Trial by trial at a nanobody interface with a Sphingomonas DUF2141 protein

The target is a DUF2141 domain-containing protein from Sphingomonas, possibly just one domain of it: MRIGIAWAFAWAAIALAPAASAQIGEDSESCRNGRGPAIQVNVQGLKDRSGELWLELYPANDTDYLRSDTDLVAEGKVFRRTRSRLPAAGDVAICVRVPQPGTYAVLLRHNRIGRDKFSFWSDGAGIPANRALVRSKPSVEQARVVAGAGITTVSVQMQYLRGFGFSPRS

The starting binder is a nanobody of 115 residues: QVQLQESGGGLVQAGGSLRLSCAASGSDDNNYSMTWYRQAPGKQREWVATMADNGGTGYASSVEGRFTLSRDNAKNTVYLQMNSLKPEDTAVYYCNLFEDFSSYWGQGTQVTVSS

Here is the predicted structure of the unmutated complex.
């Protein structure tokens, strides 16, 4: 009479949670909860996770795009900046509320060194058209987003300067 | 609003030296990129030298070893020391500041190098 010990193998199905996207910035709850009107920027091509990510909202015309925030606000024109420290890893999305459905212009900044003014040499920037940035003001056409009543989503490729036009330590 | 003023141009004999200054006003931040360009009569404006906001410097091959950038942060001023000047260096020299996607230009200063 042989007594067999049966090993029961239980197959546990491990439900993998989907990879979480970090929704960041002061307006993140609006995009997370679908409470528009707001613009969500899905961020691609971060060089590193240093500093902050800034999303700025401007009037959709060439005169007002990238004007001083102080001047725009003093004139009662559209301007909004949302910002956050970058998470150490994972996909990143940043949200900005808009006052109503309509056409706006945006700038995504990677403020790597904590200055108020953009450093073309140290920081990163991106615009919705994903055209190469040069040492001139982009046109509003390149920065334009048509926002609906809900959450309008665009993808933006971050861009960083690559040692153009001089030789360090000559 | 940023304003730029060049100074230090003049007439000098070949082999001589001049120091150009570019003073910025309207900002306290010493992290500007400042670039020198020059334009000779009948020629296109050409790049001469850049001081990046991170302190890096670069020079056109025609001036390397003869021209040197320096900065006085207290005066918010960038200098271009021009040594061993040649008649080919005769031009109007312009400074340019790039900040917040905006480009600012000075009015230029004349440098004339006689043989």
């Amino acid at each position: 009479m042989r007594i067999g010990i049966a090993w029961a193998f239980a197959w546990a199905a491990i439900a993998l949670a989907p990879a979480a996207s970090a929704q960041i910035g002061e307006d993140s709850e609006s995009c997370r909860n679908g409470r528009g009107p707001a613009i969500q920027v899905n961020v691609q091509g971060l060089k590193d996770r240093s500093g902050e990510l800034w999303l700025e909202l401007y009037p959709a015309n060439d005169t007002d795009y990238l004007r001083s925030d102080t001047d725009l606000v003093a004139e009662g024109k559209v301007f909004r900046r949302t910002r956050s420290r970058l998470p150490a890893a994972g996909d990143v999305a940043i949200c900005v509320r808009v006052p109503q459905p309509g056409t706006y212009a945006v700038l995504l900044r990677h403020n790597r060194i904590g200055r108020d003014k953009f450093s073309f040499w140290s920081d990163g920037a991106g615009i919705p058209a994903n055209r190469a940035l040069v040492r001139s003001k982009p046109s509003v056409e390149q920065a334009r987003v048509v926002a609906g009543a809900g959450i309008t989503t665009v993808s933006v490729q971050m861009q960083y300067l690559r040692g153009f036009g001089f030789s360090p330590r000559s | 609003q940023v304003q730029l003023q060049e100074s230090g141009g003049g007439l000098v004999q070949a082999g001589g030296s001049l120091r150009l200054s570019c003073a910025a006003s309207g900002s306290d931040d010493n992290n500007y990129s400042m670039t020198w360009y020059r334009q000779a009569p009948g020629k296109q404006r050409e790049w001469v030298a850049t001081m990046a906001d991170n302190g890096g410097t670069g020079y056109a091959s025609s001036v390397e070893g003869r021209f040197t950038l320096s900065r006085d942060n207290a005066k918010n001023t960038v200098y271009l020391q021009m040594n061993s000047l040649k008649p080919e260096d005769t031009a109007v020299y312009y400074c340019n500041l790039f900040e917040d996607f905006s480009s600012y230009w000075g009015q230029g200063t004349q440098v004339t190098v006689s043989s």

The site is built mostly from target loops. One stretch carries Ile113, Arg115, Lys117, Phe118, Ser119, Phe120 and Trp121, another runs from Arg135 to Pro138, and a third, near the C-terminus, includes Phe164. Leu66 lies in a further loop and Leu107 on a strand. Residues are numbered sequentially along each chain, without an antibody numbering scheme.

All the structures here are predicted, and every verdict on binding is computed from them rather than measured. Each trial makes its replacements in the best binder so far, the incumbent, and is compared with it.

The first trial is p.Phe101Ser, in CDR3, and the modeled complex suggests that it loosens binding. Phe101 packs against the target's Leu66, Leu107, Phe118 and Pro138, a hydrophobic cluster well suited to an aromatic ring. The serine variant cannot be placed with confidence, presumably because a small polar side chain leaves that cluster unfilled. The starting design remains the incumbent.

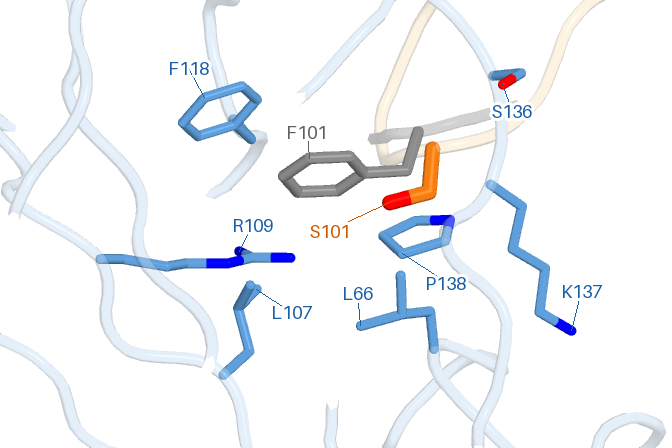
Here p.Phe101Ser is laid onto the earlier pose near Leu66, Leu107, Phe118 and Pro138, with the old side chain gray, the new one orange and target residues blue. In every panel, a dashed line is a polar contact in that particular model; only those that persist from model to model count as bonds in the text.

With p.Asp100Glu, next door, the binder is predicted to grip about as tightly as the incumbent. Asp100 rests against the target's Lys117 and hydrogen-bonds to the backbone of Phe118. Glutamate keeps both contacts, packs against Phe118 and reaches Arg109 for a salt bridge. Elsewhere, the binder's Asn31 and Thr35 gain hydrogen bonds and Asp53 gains packing. The contacts do not explain why all this brings no net benefit, and aspartate stays.

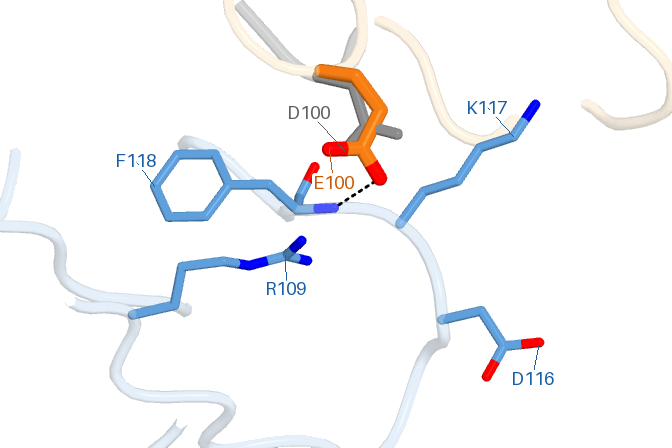
The replacement p.Asp100Glu is shown with the target's Arg109, Lys117 and Phe118.

Following p.Asp100Trp, the complex is predicted to be less stable. The aspartate's contacts with Lys117 and Phe118 give way to a model with no reliable pose. Since either acid is tolerated, the likely problem is a bulky, uncharged indole in a spot flanked by basic target residues. The replacement is dropped.

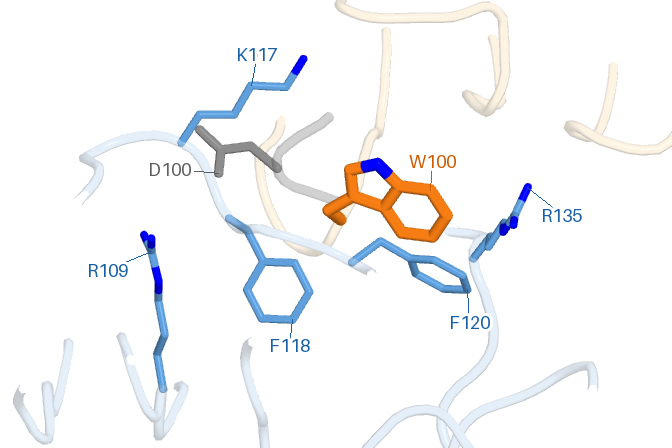
The replacement p.Asp100Trp is shown with the target's Arg109, Lys117 and Phe118.

The next trial is p.Phe101Glu, and its predicted effect is a looser hold. Again the ring is taken from among the target's Leu66, Leu107, Phe118 and Pro138, and the binder's position becomes uncertain. Burying a carboxylate there would be costly. Together with the serine result, this suggests that the position needs nonpolar bulk, and Phe101 is retained.

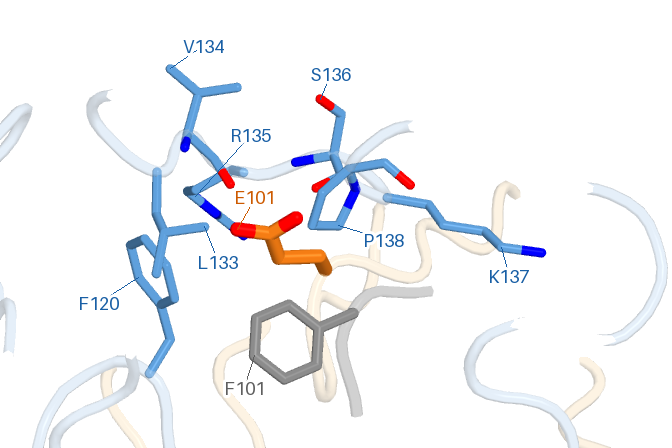
Here p.Phe101Glu is laid onto the earlier pose near the target's Phe120 and the stretch from Leu133 to Pro138.

Modeling suggests that p.Asn31Leu in CDR1, together with p.Gly58Lys in CDR2, tightens binding. Asn31 packs against the target's Arg115, whereas leucine lies against both Arg115 and Lys117. Gly58 has no consistent contact, but lysine reaches the target's Phe164. Both changes may exploit the same chemistry, since the long aliphatic stems of arginine and lysine are good packing surfaces for nonpolar groups. Their contributions cannot be separated, and the pair enters the incumbent.

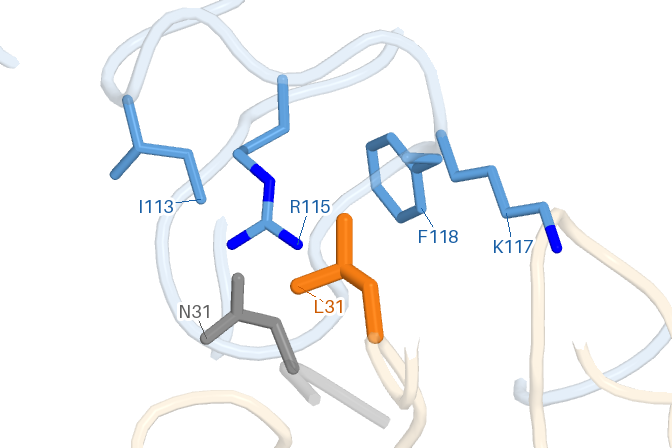
The replacement p.Asn31Leu is shown with the target's Ile113, Arg115, Lys117 and Phe118.

Once p.Phe98Trp is made in CDR3, the binder is expected to grip more loosely. Phe98 sits against the target's Phe120, Arg135 and Ser136, while the tryptophan variant yields no trustworthy arrangement. The space may be too confined for the larger ring system, and the replacement is discarded.

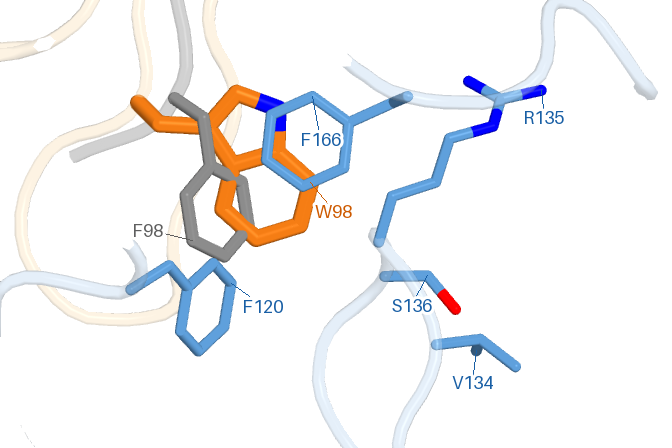
The replacement p.Phe98Trp is shown with the target's Phe120, Arg135 and Ser136.

After p.Ser33Trp in CDR1, the predicted complex is more stable. In the incumbent, Ser33 hydrogen-bonds to the target's Arg135. Tryptophan trades that bond for packing against Phe120, Trp121, Arg135, Leu161 and Phe164, and the binder's Asp29 also gains a salt bridge to Arg115. The indole probably covers a broad, largely aromatic surface that serine is too small to use. Trp33 is carried forward.

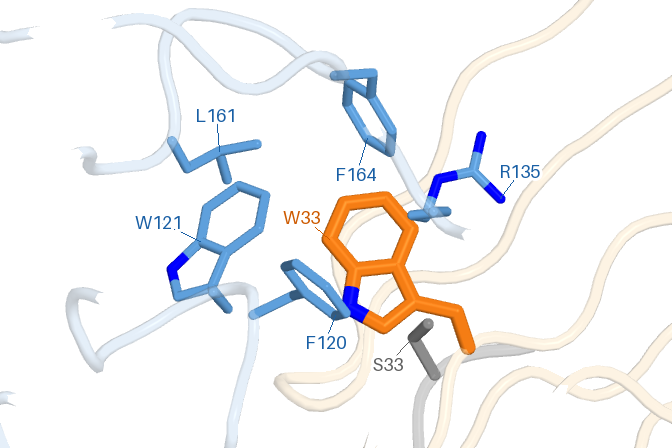
The replacement p.Ser33Trp is shown with the target's Phe120, Trp121, Arg135, Leu161 and Phe164.

The next trial pairs p.Asp29Tyr in CDR1 with p.Asp53Leu in CDR2, and the computed hold is far looser. Asp29 makes a salt bridge and a backbone hydrogen bond with the target's Arg115 and packs against Lys117. Asp53 hydrogen-bonds to Ser119 and to the backbone of Phe120 and Trp121. Without the two aspartates, no dependable pose emerges. Tyrosine cannot supply the charge, nor can a leucine side chain accept hydrogen bonds, so either loss could be responsible. Neither replacement is kept.

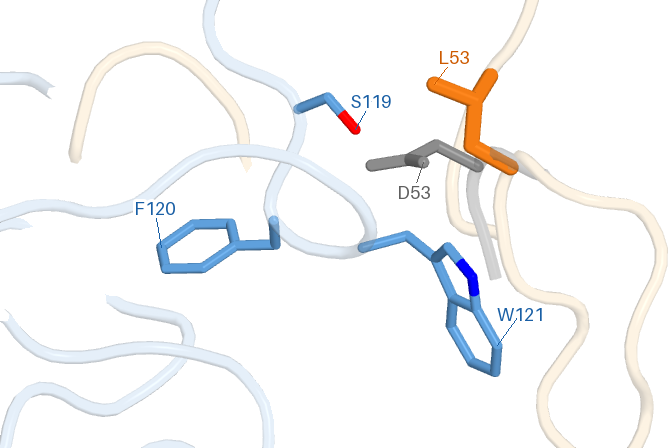
Here p.Asp53Leu is laid onto the earlier pose beside the target's Ser119, Phe120 and Trp121.

The model indicates that p.Ser102His, in CDR3, strengthens binding. Ser102 has no persistent contact with the target, whereas histidine packs against Leu66. Its ring plausibly extends the patch already covered by the neighboring Phe101, while being polar enough to tolerate some exposure to solvent. His102 joins the incumbent.

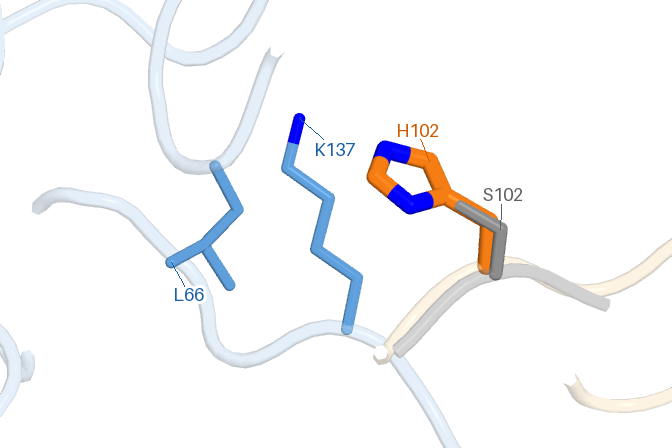
The replacement p.Ser102His is shown with the target's Leu66 and Lys137.

With p.Asn30Ser and p.Leu31Ile in CDR1, the binder is predicted to grip much more loosely. Asn30 hydrogen-bonds to the target's Arg115, and the shorter serine makes no lasting contact. Leu31 by now touches Ile113, Arg115, Lys117 and Ser119, of which isoleucine keeps only Arg115. The binder's Asp53 also loses its bond to the Trp121 backbone. Isoleucine branches closer to the main chain than leucine and may fit this surface poorly, though the serine could matter just as much. Both are dropped.

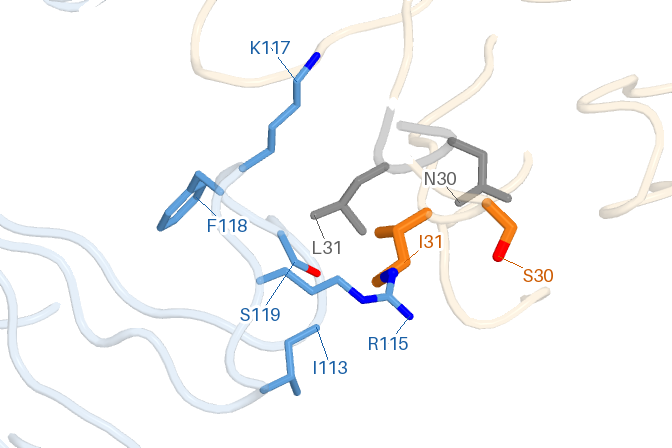
The replacements p.Leu31Ile and p.Asn30Ser are shown with the target's Ile113, Arg115, Lys117 and Ser119.

Following p.Ala52Met in CDR2, the modeled complex is less stable. Ala52 packs against the target's Phe164, and methionine packs against Trp121 instead. That exchange alone does not explain the decline, but a long side chain may be awkward to accommodate so close to these rings. Alanine stays.

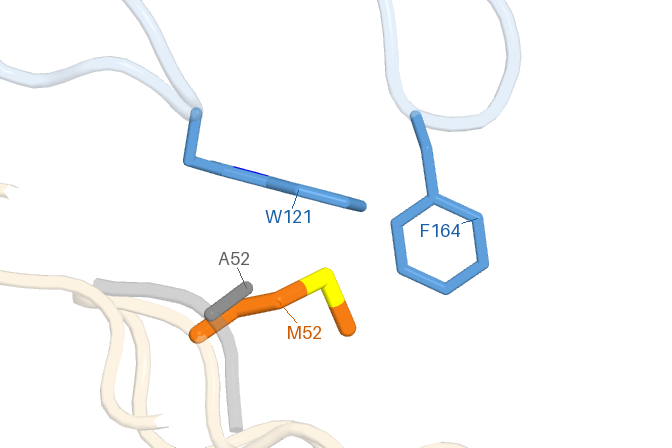
The replacement p.Ala52Met is shown with the target's Trp121 and Phe164.

Next p.Asp100Glu is tried on the current incumbent, and the predicted hold is neither tighter nor looser. Glutamate again preserves the packing on the target's Lys117 and the bond to the Phe118 backbone, and again adds a salt bridge to Arg109. The binder's Asp28 also pairs with Lys117. Such bridges may earn little once the cost of desolvating the charges is paid. Asp100 remains.

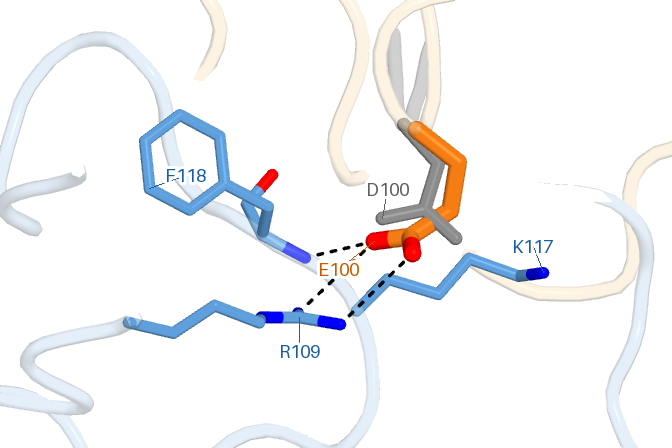
The replacement p.Asp100Glu is shown in this later background with the target's Arg109, Lys117 and Phe118.

The modeled complex suggests that p.Asp53Tyr with p.Asn54Arg, both in CDR2, greatly weakens binding. Tyr53 still packs against the target's Trp121, but the aspartate's hydrogen bonds to Ser119 and the loop backbone are gone. Asn54 rests on Trp121, whereas arginine finds no stable partner. In CDR1, Asp29 and Leu31 both lose Lys117, and Leu31 loses Ile113 as well. The binder seems to shift when this part of CDR2 is disturbed, although neither replacement is tested alone. The incumbent is unchanged.

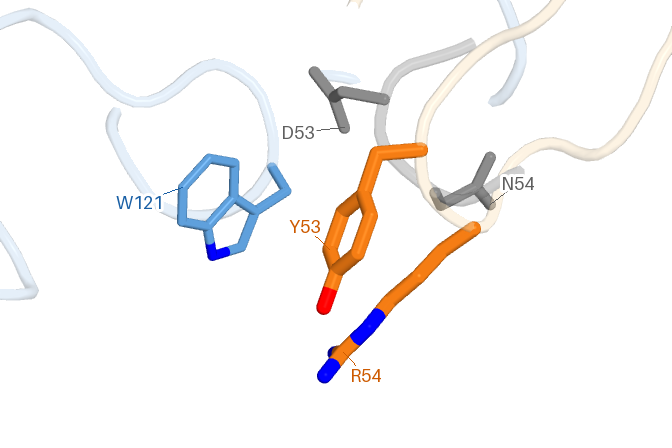
The replacements p.Asp53Tyr and p.Asn54Arg are shown beside the target's Trp121, with the old binder laid onto the new pose.

Once p.Phe98Leu is made, the binder is expected to grip more tightly. Leucine keeps the phenylalanine's contacts with the target's Phe120 and Arg135 and gives up Ser136, while the binder's Phe101 gains Phe120 and Lys137. A smaller hydrophobic residue may let CDR3 settle more closely, which also fits the poorer result with tryptophan. Leu98 is adopted.

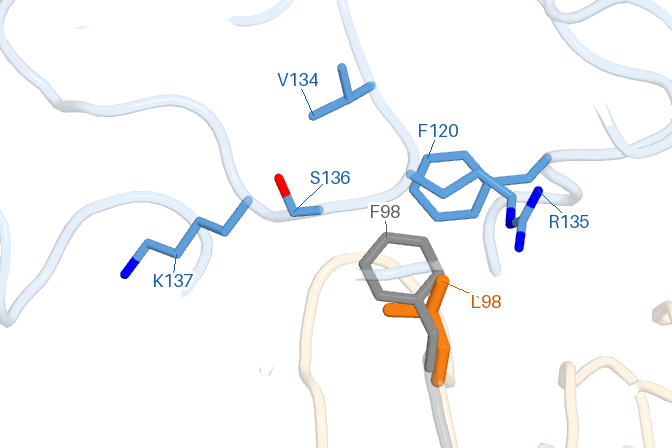
The replacement p.Phe98Leu is shown with the target's Phe120, Arg135, Ser136 and Lys137.

For p.Asp29Thr, the predicted effect is a looser hold. Threonine still packs against the target's Lys117 but cannot form the aspartate's salt bridge to Arg115. This single replacement suggests that the charge at position 29 contributes in its own right, and Asp29 is kept.

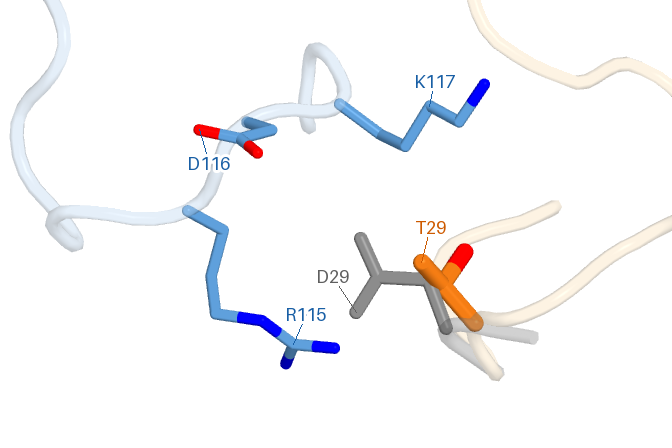
The replacement p.Asp29Thr is shown with the target's Arg115, Asp116 and Lys117.

The best design overall carries p.Asn31Leu, p.Ser33Trp, p.Gly58Lys, p.Phe98Leu and p.Ser102His. It is predicted to bind far better than the starting nanobody, with a confidently modeled interface. Its sequence is: QVQLQESGGGLVQAGGSLRLSCAASGSDDNLYWMTWYRQAPGKQREWVATMADNGGTKYASSVEGRFTLSRDNAKNTVYLQMNSLKPEDTAVYYCNLLEDFHSYWGQGTQVTVSS

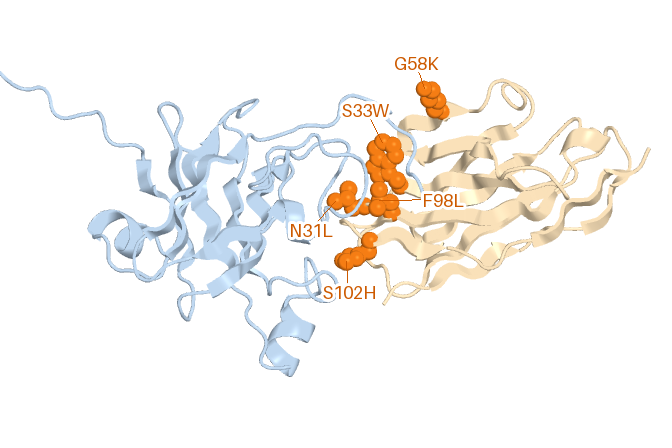
The whole final complex is shown with the target pale blue, the binder pale orange and the side chains that differ from the start as orange spheres.

Against this target, the predictions favor hydrophobic side chains sized to their places. The binder's Phe101 fills the cluster around the target's Leu66, Leu107, Phe118 and Pro138, with His102 beside it on Leu66. Trp33 covers the target's Phe120, Trp121, Arg135 and Phe164, while position 98 does best with the more compact leucine and position 52 with alanine. Leu31, along the target's Ile113, Arg115 and Lys117, and Lys58, on Phe164, are favored as a pair.

The models also favor well-placed acids on the binder: Asp29 against the target's Arg115, either acid at position 100 by the Phe118 backbone, and, on evidence from paired replacements only, Asp53 against the loop from Ser119 to Trp121. They argue against serine or glutamate at 101, tryptophan at 98 or 100, methionine at 52 and loss of the charge at 29, and for caution in disturbing the binder's Asn30 and Leu31 or Asp53 and Asn54.